Scientist: The target is the ribosomal silencing factor RsfS from Alphaproteobacteria: MTSAHSLPAEAGVTPQTPSQAPASLHELVLQSLDDDQAQDVVSIPLEGKSTIADYMVIASGRSTRQVAAMAQKLAERIKQAGYGSSRIEGLPAADWVLIDAGDIVVHLFRPEVRTFYNLERMWAFGDQGAA

The starting design is an 86-residue minibinder: SEEERDRLVKEFIKHVRRMVREYAGKLIGAQEEAQKLLVLIAKMDKEGLEEVLEFAKKKIKEVDSITLKVFLDILINATEGRIAAQ

Backbone model:
């Protein structure tokens, strides 16, 4: 019962120290968006539906500044983790930004732009039927 | 009619070429062109759908912009969905 010393102060530590880095690019993307307080994160597996990527991830930011910052930070974290460079399109306007991380394509929106373009329905494979 | 099919297919191809030429990296413009293309897809018969599907599948492999890849993918999936509903 004495190995608890590996986390000596548990007093009020909330930022958690994951025991290791994200296990996959997909997990890294979701963690990066969560770390930057993205809203309404949706992940859609594309296997069997599209060959453009393995996942499409969609999220919102509260402002164009947050959207731009999340995009730039995501690309930085992906590169630092060894997954290579990401392409970002939609800057500097940042009301809608795409990040091409190879196996994952990420859409970042301001909420009103996300609602207006209804992109998620355009990609609803099988669930929507007509879309 | 075959004349209507030919008109719709030609219009689709023209709009895809415009989207690829003018809207790489320009999400709003590309989305607006893609919406017009979805309207054309909704009007096509199966033979027209198969022709534009082949064109779009070839085009998506030729573009470098993720904006263009995303919208071509949407068009491909919509076209395949219409064909499968036949």
């Amino acid at each position: 019962m004495t190995s608890a010393h590996s986390l000596p102060a548990e007093a009020g530590v909330t930022p958690q120290t994951p025991s290791q880095a994200p296990a996959s690019l997909h997990e890294l993307v979701l963690q990066s968006l969560d770390d930057d307080q993205a809203q309404d994160v949706v992940s859609i597996p594309l296997e069997g539906k599209s060959t453009i990527a393995d996942y499409m991830v969609i999220a919102s930011g509260r402002s164009t500044r947050q959207v731009a910052a999340m995009a730039q930070k995501l690309a930085e974290r992906i590169k630092q983790a060894g997954y290579g460079s990401s392409r970002i399109e939609g800057l500097p306007a940042a009301d809608w930004v795409l990040i091409d991380a190879g196996d994952i394509v990420v859409h970042l929106f301001r909420p009103e732009v996300r609602t207006f373009y209804n992109l998620e329905r355009m990609w609803a494979f099988g669930d929507q039927g007509a879309a | 009619s075959e004349e209507e099919r030919d008109r719709l297919v030609k219009e689709f191809i023209k709009h895809v070429r415009r989207m690829v030429r003018e809207y790489a990296g320009k999400l709003i413009g590309a989305q607006e062109e893609a919406q017009k293309l979805l309207v054309l897809i909704a009007k096509m018969d199966k033979e027209g759908l198969e022709e534009v599907l082949e064109f779009a599948k070839k085009k998506i492999k030729e573009v470098d912009s993720i904006t263009l890849k995303v919208f071509l993918d949407i068009l491909i999936n919509a076209t395949e969905g219409r064909i499968a509903a036949q």

How does it sit on the target?

Colleague: All the structures and effects we discuss are computed predictions, plausible but untested by experiment. Binder helix 2 lies against the target's Trp96, Leu98 and Tyr117. Helix 4 and the loop before it hydrogen-bond to the target strand carrying Arg87 and Glu89, and that helix extends toward the target's Ile52, Met122 and Trp123.

Scientist: What does I66K do?

Colleague: The binder's Ile66 makes a backbone hydrogen bond to target Glu89 and nestles among Glu89, Leu98, Asp100 and Val105. Lysine is predicted to weaken binding greatly. No reliable pose emerges, perhaps because a flexible, charged side chain cannot replace that compact nonpolar packing.

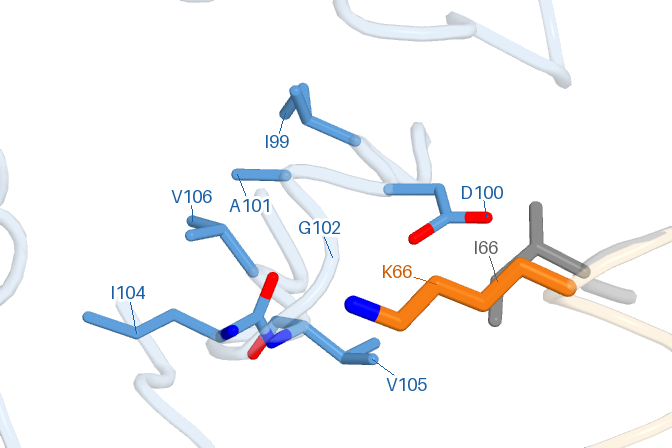
I66K is overlaid on the earlier pose, with the old side chain gray, the new one orange, and target residues including Asp100 and Val105 blue. Throughout, dashed lines are the polar contacts of just the one model drawn; a bond that most other predictions lack is treated as absent in the text.

Scientist: And I66R, replacing the same isoleucine beside target Leu98 and Val105?

Colleague: Computed binding goes down sharply, and the binder's placement is again uncertain. Despite the acidic target residues nearby, this spot seems to need hydrophobic contact more than positive charge.

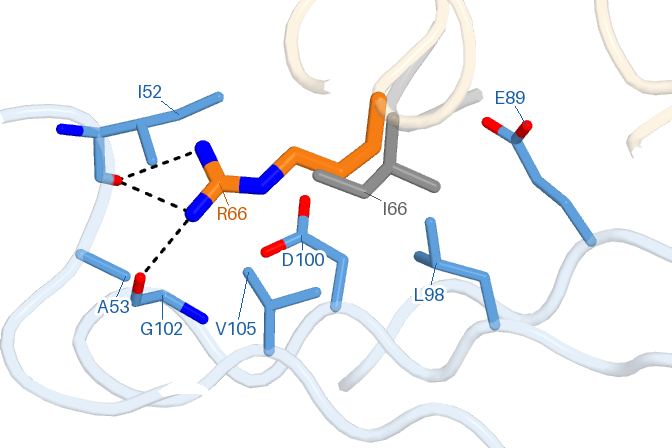
I66R is shown with target Glu89, Leu98, Asp100 and Val105.

Scientist: What about T67R, next door?

Colleague: Binder Thr67 hydrogen-bonds to target Glu89 through both backbone and side chain. The substitution is predicted to destabilize the complex. Arginine keeps the backbone bond, forms a salt bridge with Glu89, touches target Trp96 and Leu98, and bonds to Trp96's backbone. However, the pose shifts and helix 2 loses some packing, which may outweigh those gains.

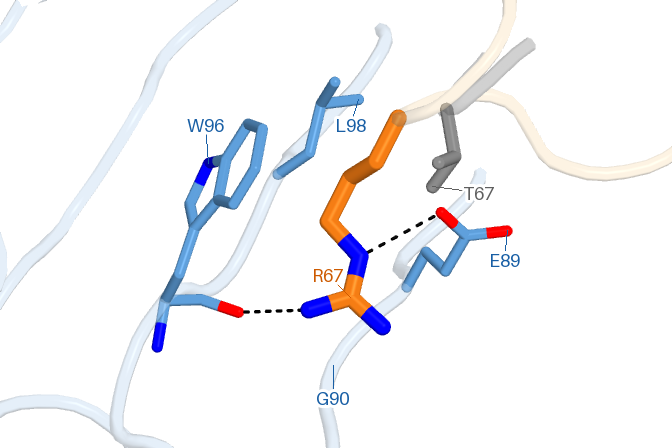
T67R appears beside target Glu89, Trp96 and Leu98.

Scientist: How does K69F fare?

Colleague: The binder's Lys69 rests against target Ile52. This variant is expected to be a much weaker binder. It has no dependable pose, so there are no contacts to explain why.

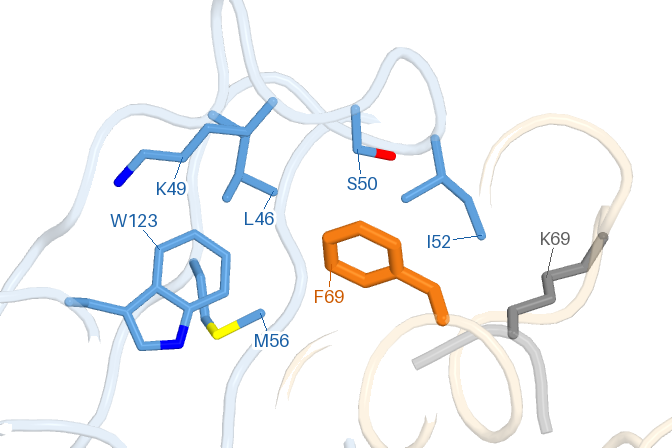
K69F is drawn with target Lys49, Ser50, Ile52 and Trp123.

Scientist: Over in helix 2, what happens with L27P?

Colleague: Binder Leu27 lies on target Trp96, Val97 and Leu98. Proline is predicted to strengthen binding, and this variant becomes the baseline for further substitutions. The ring still meets Trp96 and Leu98 but trades Val97 for target Gly90. Proline is often tolerated near the start of a helix, and its compact shape may fit this surface more closely.

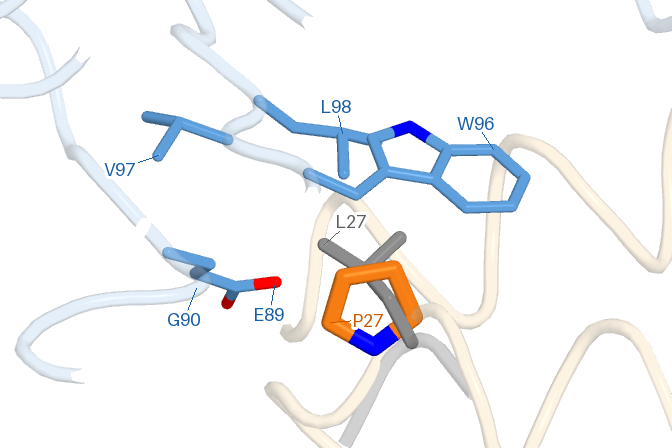
L27P is shown against target Gly90, Trp96, Val97 and Leu98.

Scientist: Suppose we add I28R.

Colleague: Binder Ile28 touches the rings of target Trp96 and Tyr117. Computed binding goes up, making L27P/I28R the baseline. Arginine forms a salt bridge with target Asp95 and hydrogen-bonds to Tyr117 while lying against it. Binder Gly25 also gains a backbone-to-backbone hydrogen bond with target Gly90. These polar links probably more than repay the contacts that helix 4 loses with target Ile52 and His107.

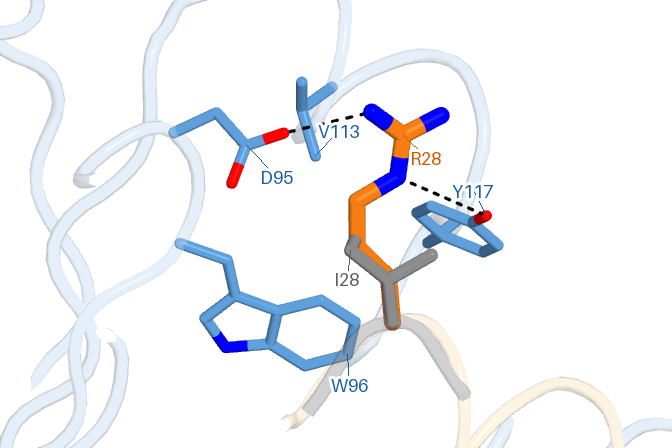
I28R appears with target Asp95, Trp96, Val113 and Tyr117.

Scientist: What does P27M do from there?

Colleague: Binder Pro27 sits against target Gly90, Trp96 and Leu98. Methionine is predicted to weaken binding. It keeps the latter two contacts but leaves Gly90, and the hydrogen bonds from binder Gly25 to Gly90 and binder Arg28 to target Tyr117 disappear. A longer side chain may hinder the close approach they need.

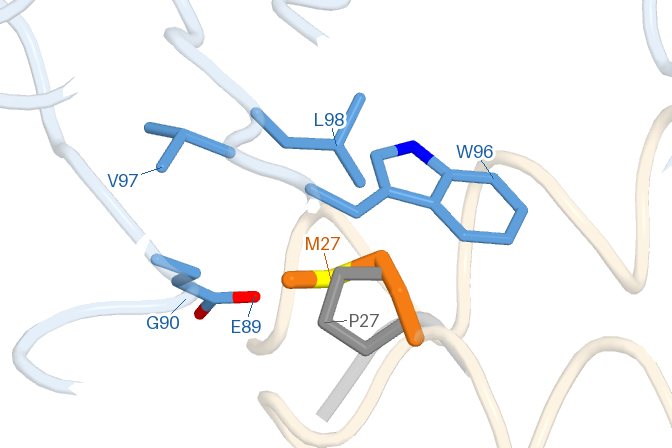
P27M is drawn beside target Gly90, Trp96 and Leu98.

Scientist: And P27F, with an aromatic ring where proline meets those same residues?

Colleague: That is predicted to destabilize the complex severely. Phenylalanine reaches all of proline's partners plus target Glu89, yet binder Gly25, Glu32 and Asn77 lose their hydrogen bonds to the target. The extra bulk seems to disturb the fit well beyond its own position.

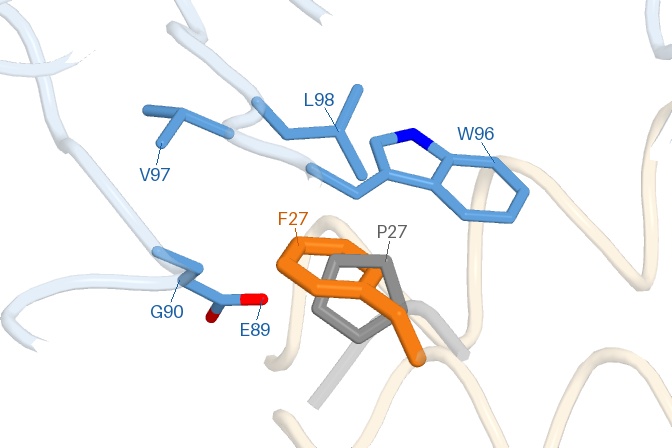
P27F is shown with target Glu89, Gly90, Trp96 and Leu98.

Scientist: What about D73T in helix 4?

Colleague: Binder Asp73 hydrogen-bonds to target Ser50 and contacts Ile52 and Trp123. With threonine, computed binding goes down. The packing survives but the hydrogen bond does not, suggesting that the carboxylate suits the serine hydroxyl in a way that threonine cannot match.

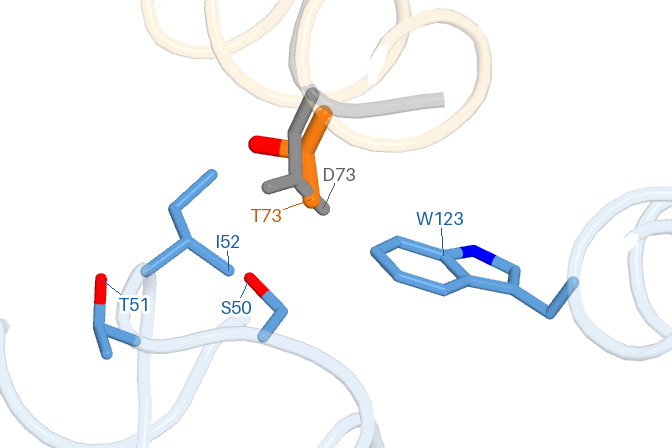
D73T appears near target Ser50, Ile52 and Trp123.

Scientist: How does Q31M compare with the baseline?

Colleague: Binder Gln31 lies among target Trp96, Tyr117 and Met122. Methionine is predicted to stabilize the complex, so the baseline is now L27P/I28R/Q31M. It keeps the same partners, while binder Glu32 gains packing against Tyr117. A flexible nonpolar side chain probably suits this aromatic, hydrophobic patch better than an amide, which is costly to take out of water.

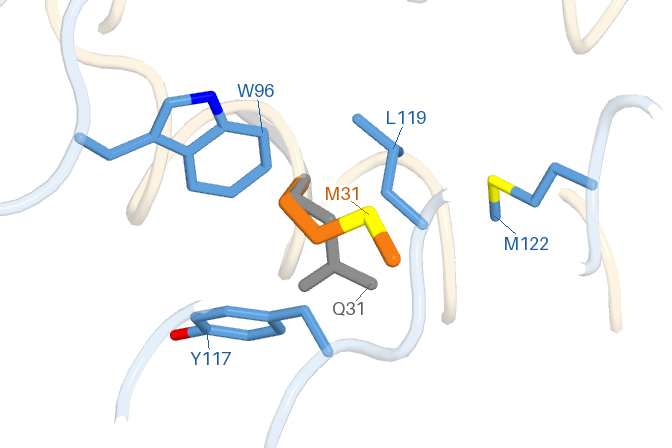
Q31M is drawn among target Trp96, Tyr117, Leu119 and Met122.

Scientist: What comes of reversing a charge with E54K?

Colleague: Glu54, in binder helix 3, has no lasting contact with the target. Computed binding is essentially unchanged, and the baseline stays. Lysine finds no steady partner either, which likely explains why the charge matters little.

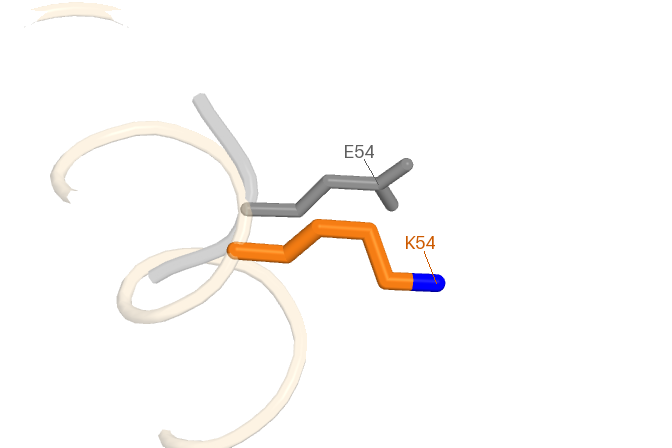
E54K is shown with no target residue close enough to draw.

Scientist: And P27L, restoring the original residue?

Colleague: Binder Pro27 still contacts target Gly90, Trp96 and Leu98. The leucine variant is expected to be a far weaker binder. It exchanges Gly90 for target Val97, and binder Gly25 loses its backbone bond to Gly90. Methionine and phenylalanine lose that bond too, so proline plausibly helps the neighboring loop settle against the target.

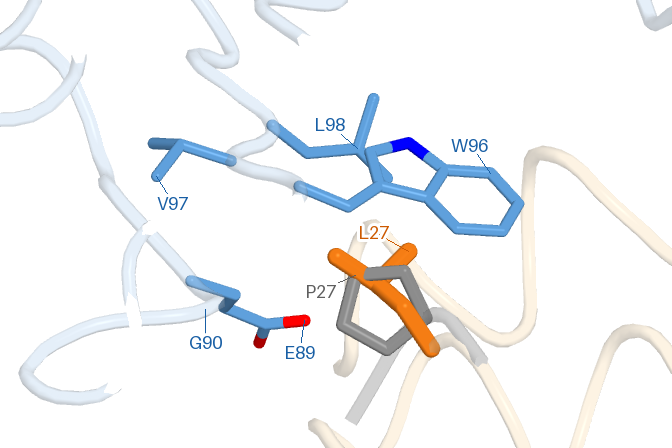
P27L appears against target Gly90, Trp96, Val97 and Leu98.

Scientist: What does L37A do?

Colleague: Binder Leu37 makes no consistent target contact. Predicted binding holds about level, and the substitution is not kept. Alanine also stays clear of the target. Binder Pro27 loses its contact with target Gly90, which suggests that this contact alone is not the source of proline's advantage.

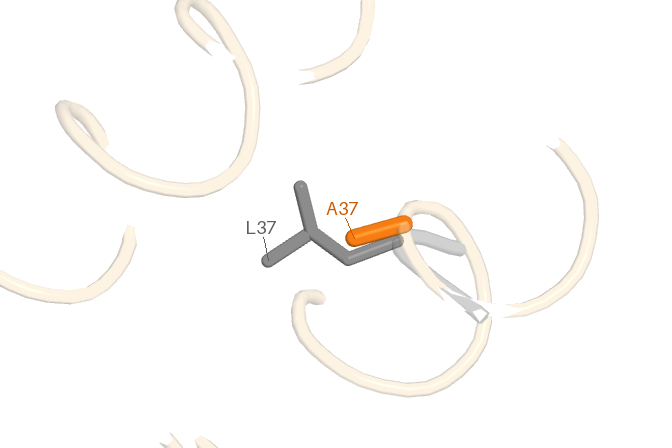
L37A is shown without target residues, as none is near enough.

Scientist: And its neighbor, with L38I?

Colleague: Binder Leu38 only grazes target Met122. There is no appreciable change in computed binding, so leucine stays. Isoleucine brushes the same residue, presumably too lightly for its branching to matter.

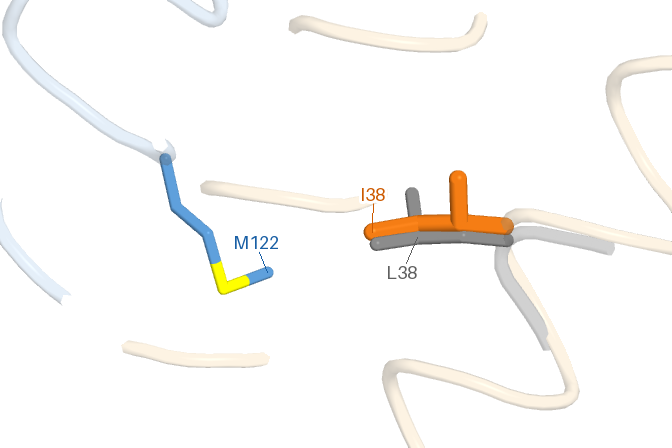
L38I is drawn with target Met122.

Scientist: How about T67M?

Colleague: Binder Thr67 holds target Glu89 by backbone and side-chain hydrogen bonds. Methionine is predicted to weaken binding substantially. It retains the backbone bond and touches target Leu98, but has no hydroxyl to offer Glu89. Binder Arg28 and Glu32 also lose their hydrogen bonds to target Tyr117. As with T67R, a longer side chain here appears to unsettle helix 2's contacts.

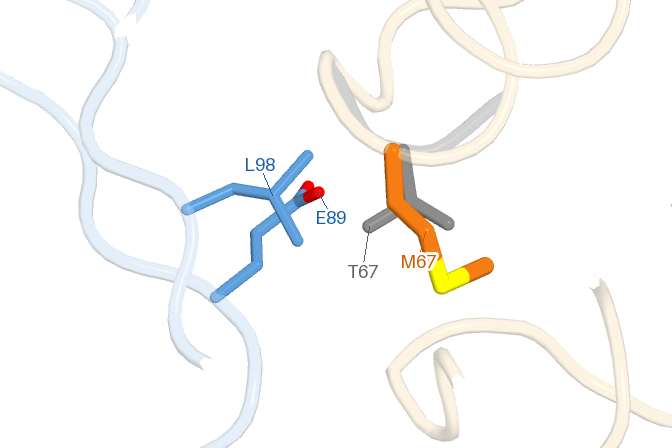
T67M appears beside target Glu89 and Leu98.

Scientist: What happens with I66E?

Colleague: Binder Ile66 remains tucked against target Leu98 and Val105, flanked by Glu89 and Asp100. Computed binding goes down steeply, and no trustworthy pose results. Repulsion from those acids may contribute, but since lysine and arginine also fare badly, lost hydrophobic packing is the likelier common cause.

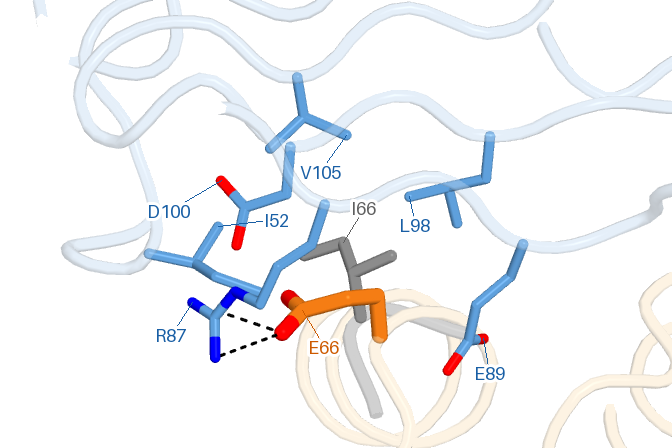
I66E is shown with target Glu89, Leu98, Asp100 and Val105.

Scientist: Which design comes out best overall?

Colleague: L27P/I28R/Q31M, which has a confidently modelled interface and is expected to be a much stronger binder than the starting design. Its sequence is: SEEERDRLVKEFIKHVRRMVREYAGKPRGAMEEAQKLLVLIAKMDKEGLEEVLEFAKKKIKEVDSITLKVFLDILINATEGRIAAQ

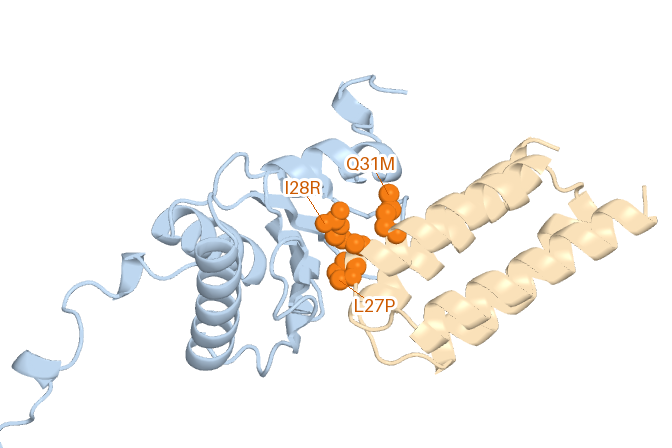
The whole final complex shows the target in pale blue and the binder in pale orange, with the L27P/I28R/Q31M side chains as orange spheres.

Scientist: So what does this target want from a binder?

Colleague: The predictions favor nonpolar packing bordered by well-placed polar bonds. On binder helix 2, that means compact proline at 27 against target Trp96 and Leu98, arginine at 28 reaching target Asp95 and Tyr117, and methionine at 31 among target Trp96, Tyr117 and Met122. On helix 4, they favor hydrophobic isoleucine at 66, threonine at 67 for target Glu89, and aspartate at 73 for target Ser50. Binder Val70, Phe71 and Ile74 add nonpolar contact, though no variant tests them.

They disfavor either charge at binder position 66, long side chains at 27 or 67, phenylalanine at 69 and threonine at 73, while the substitutions at 37, 38 and 54 make little difference. Above all, they argue against adding contacts at the expense of existing hydrogen bonds, particularly those to the target's Glu89 and Gly90.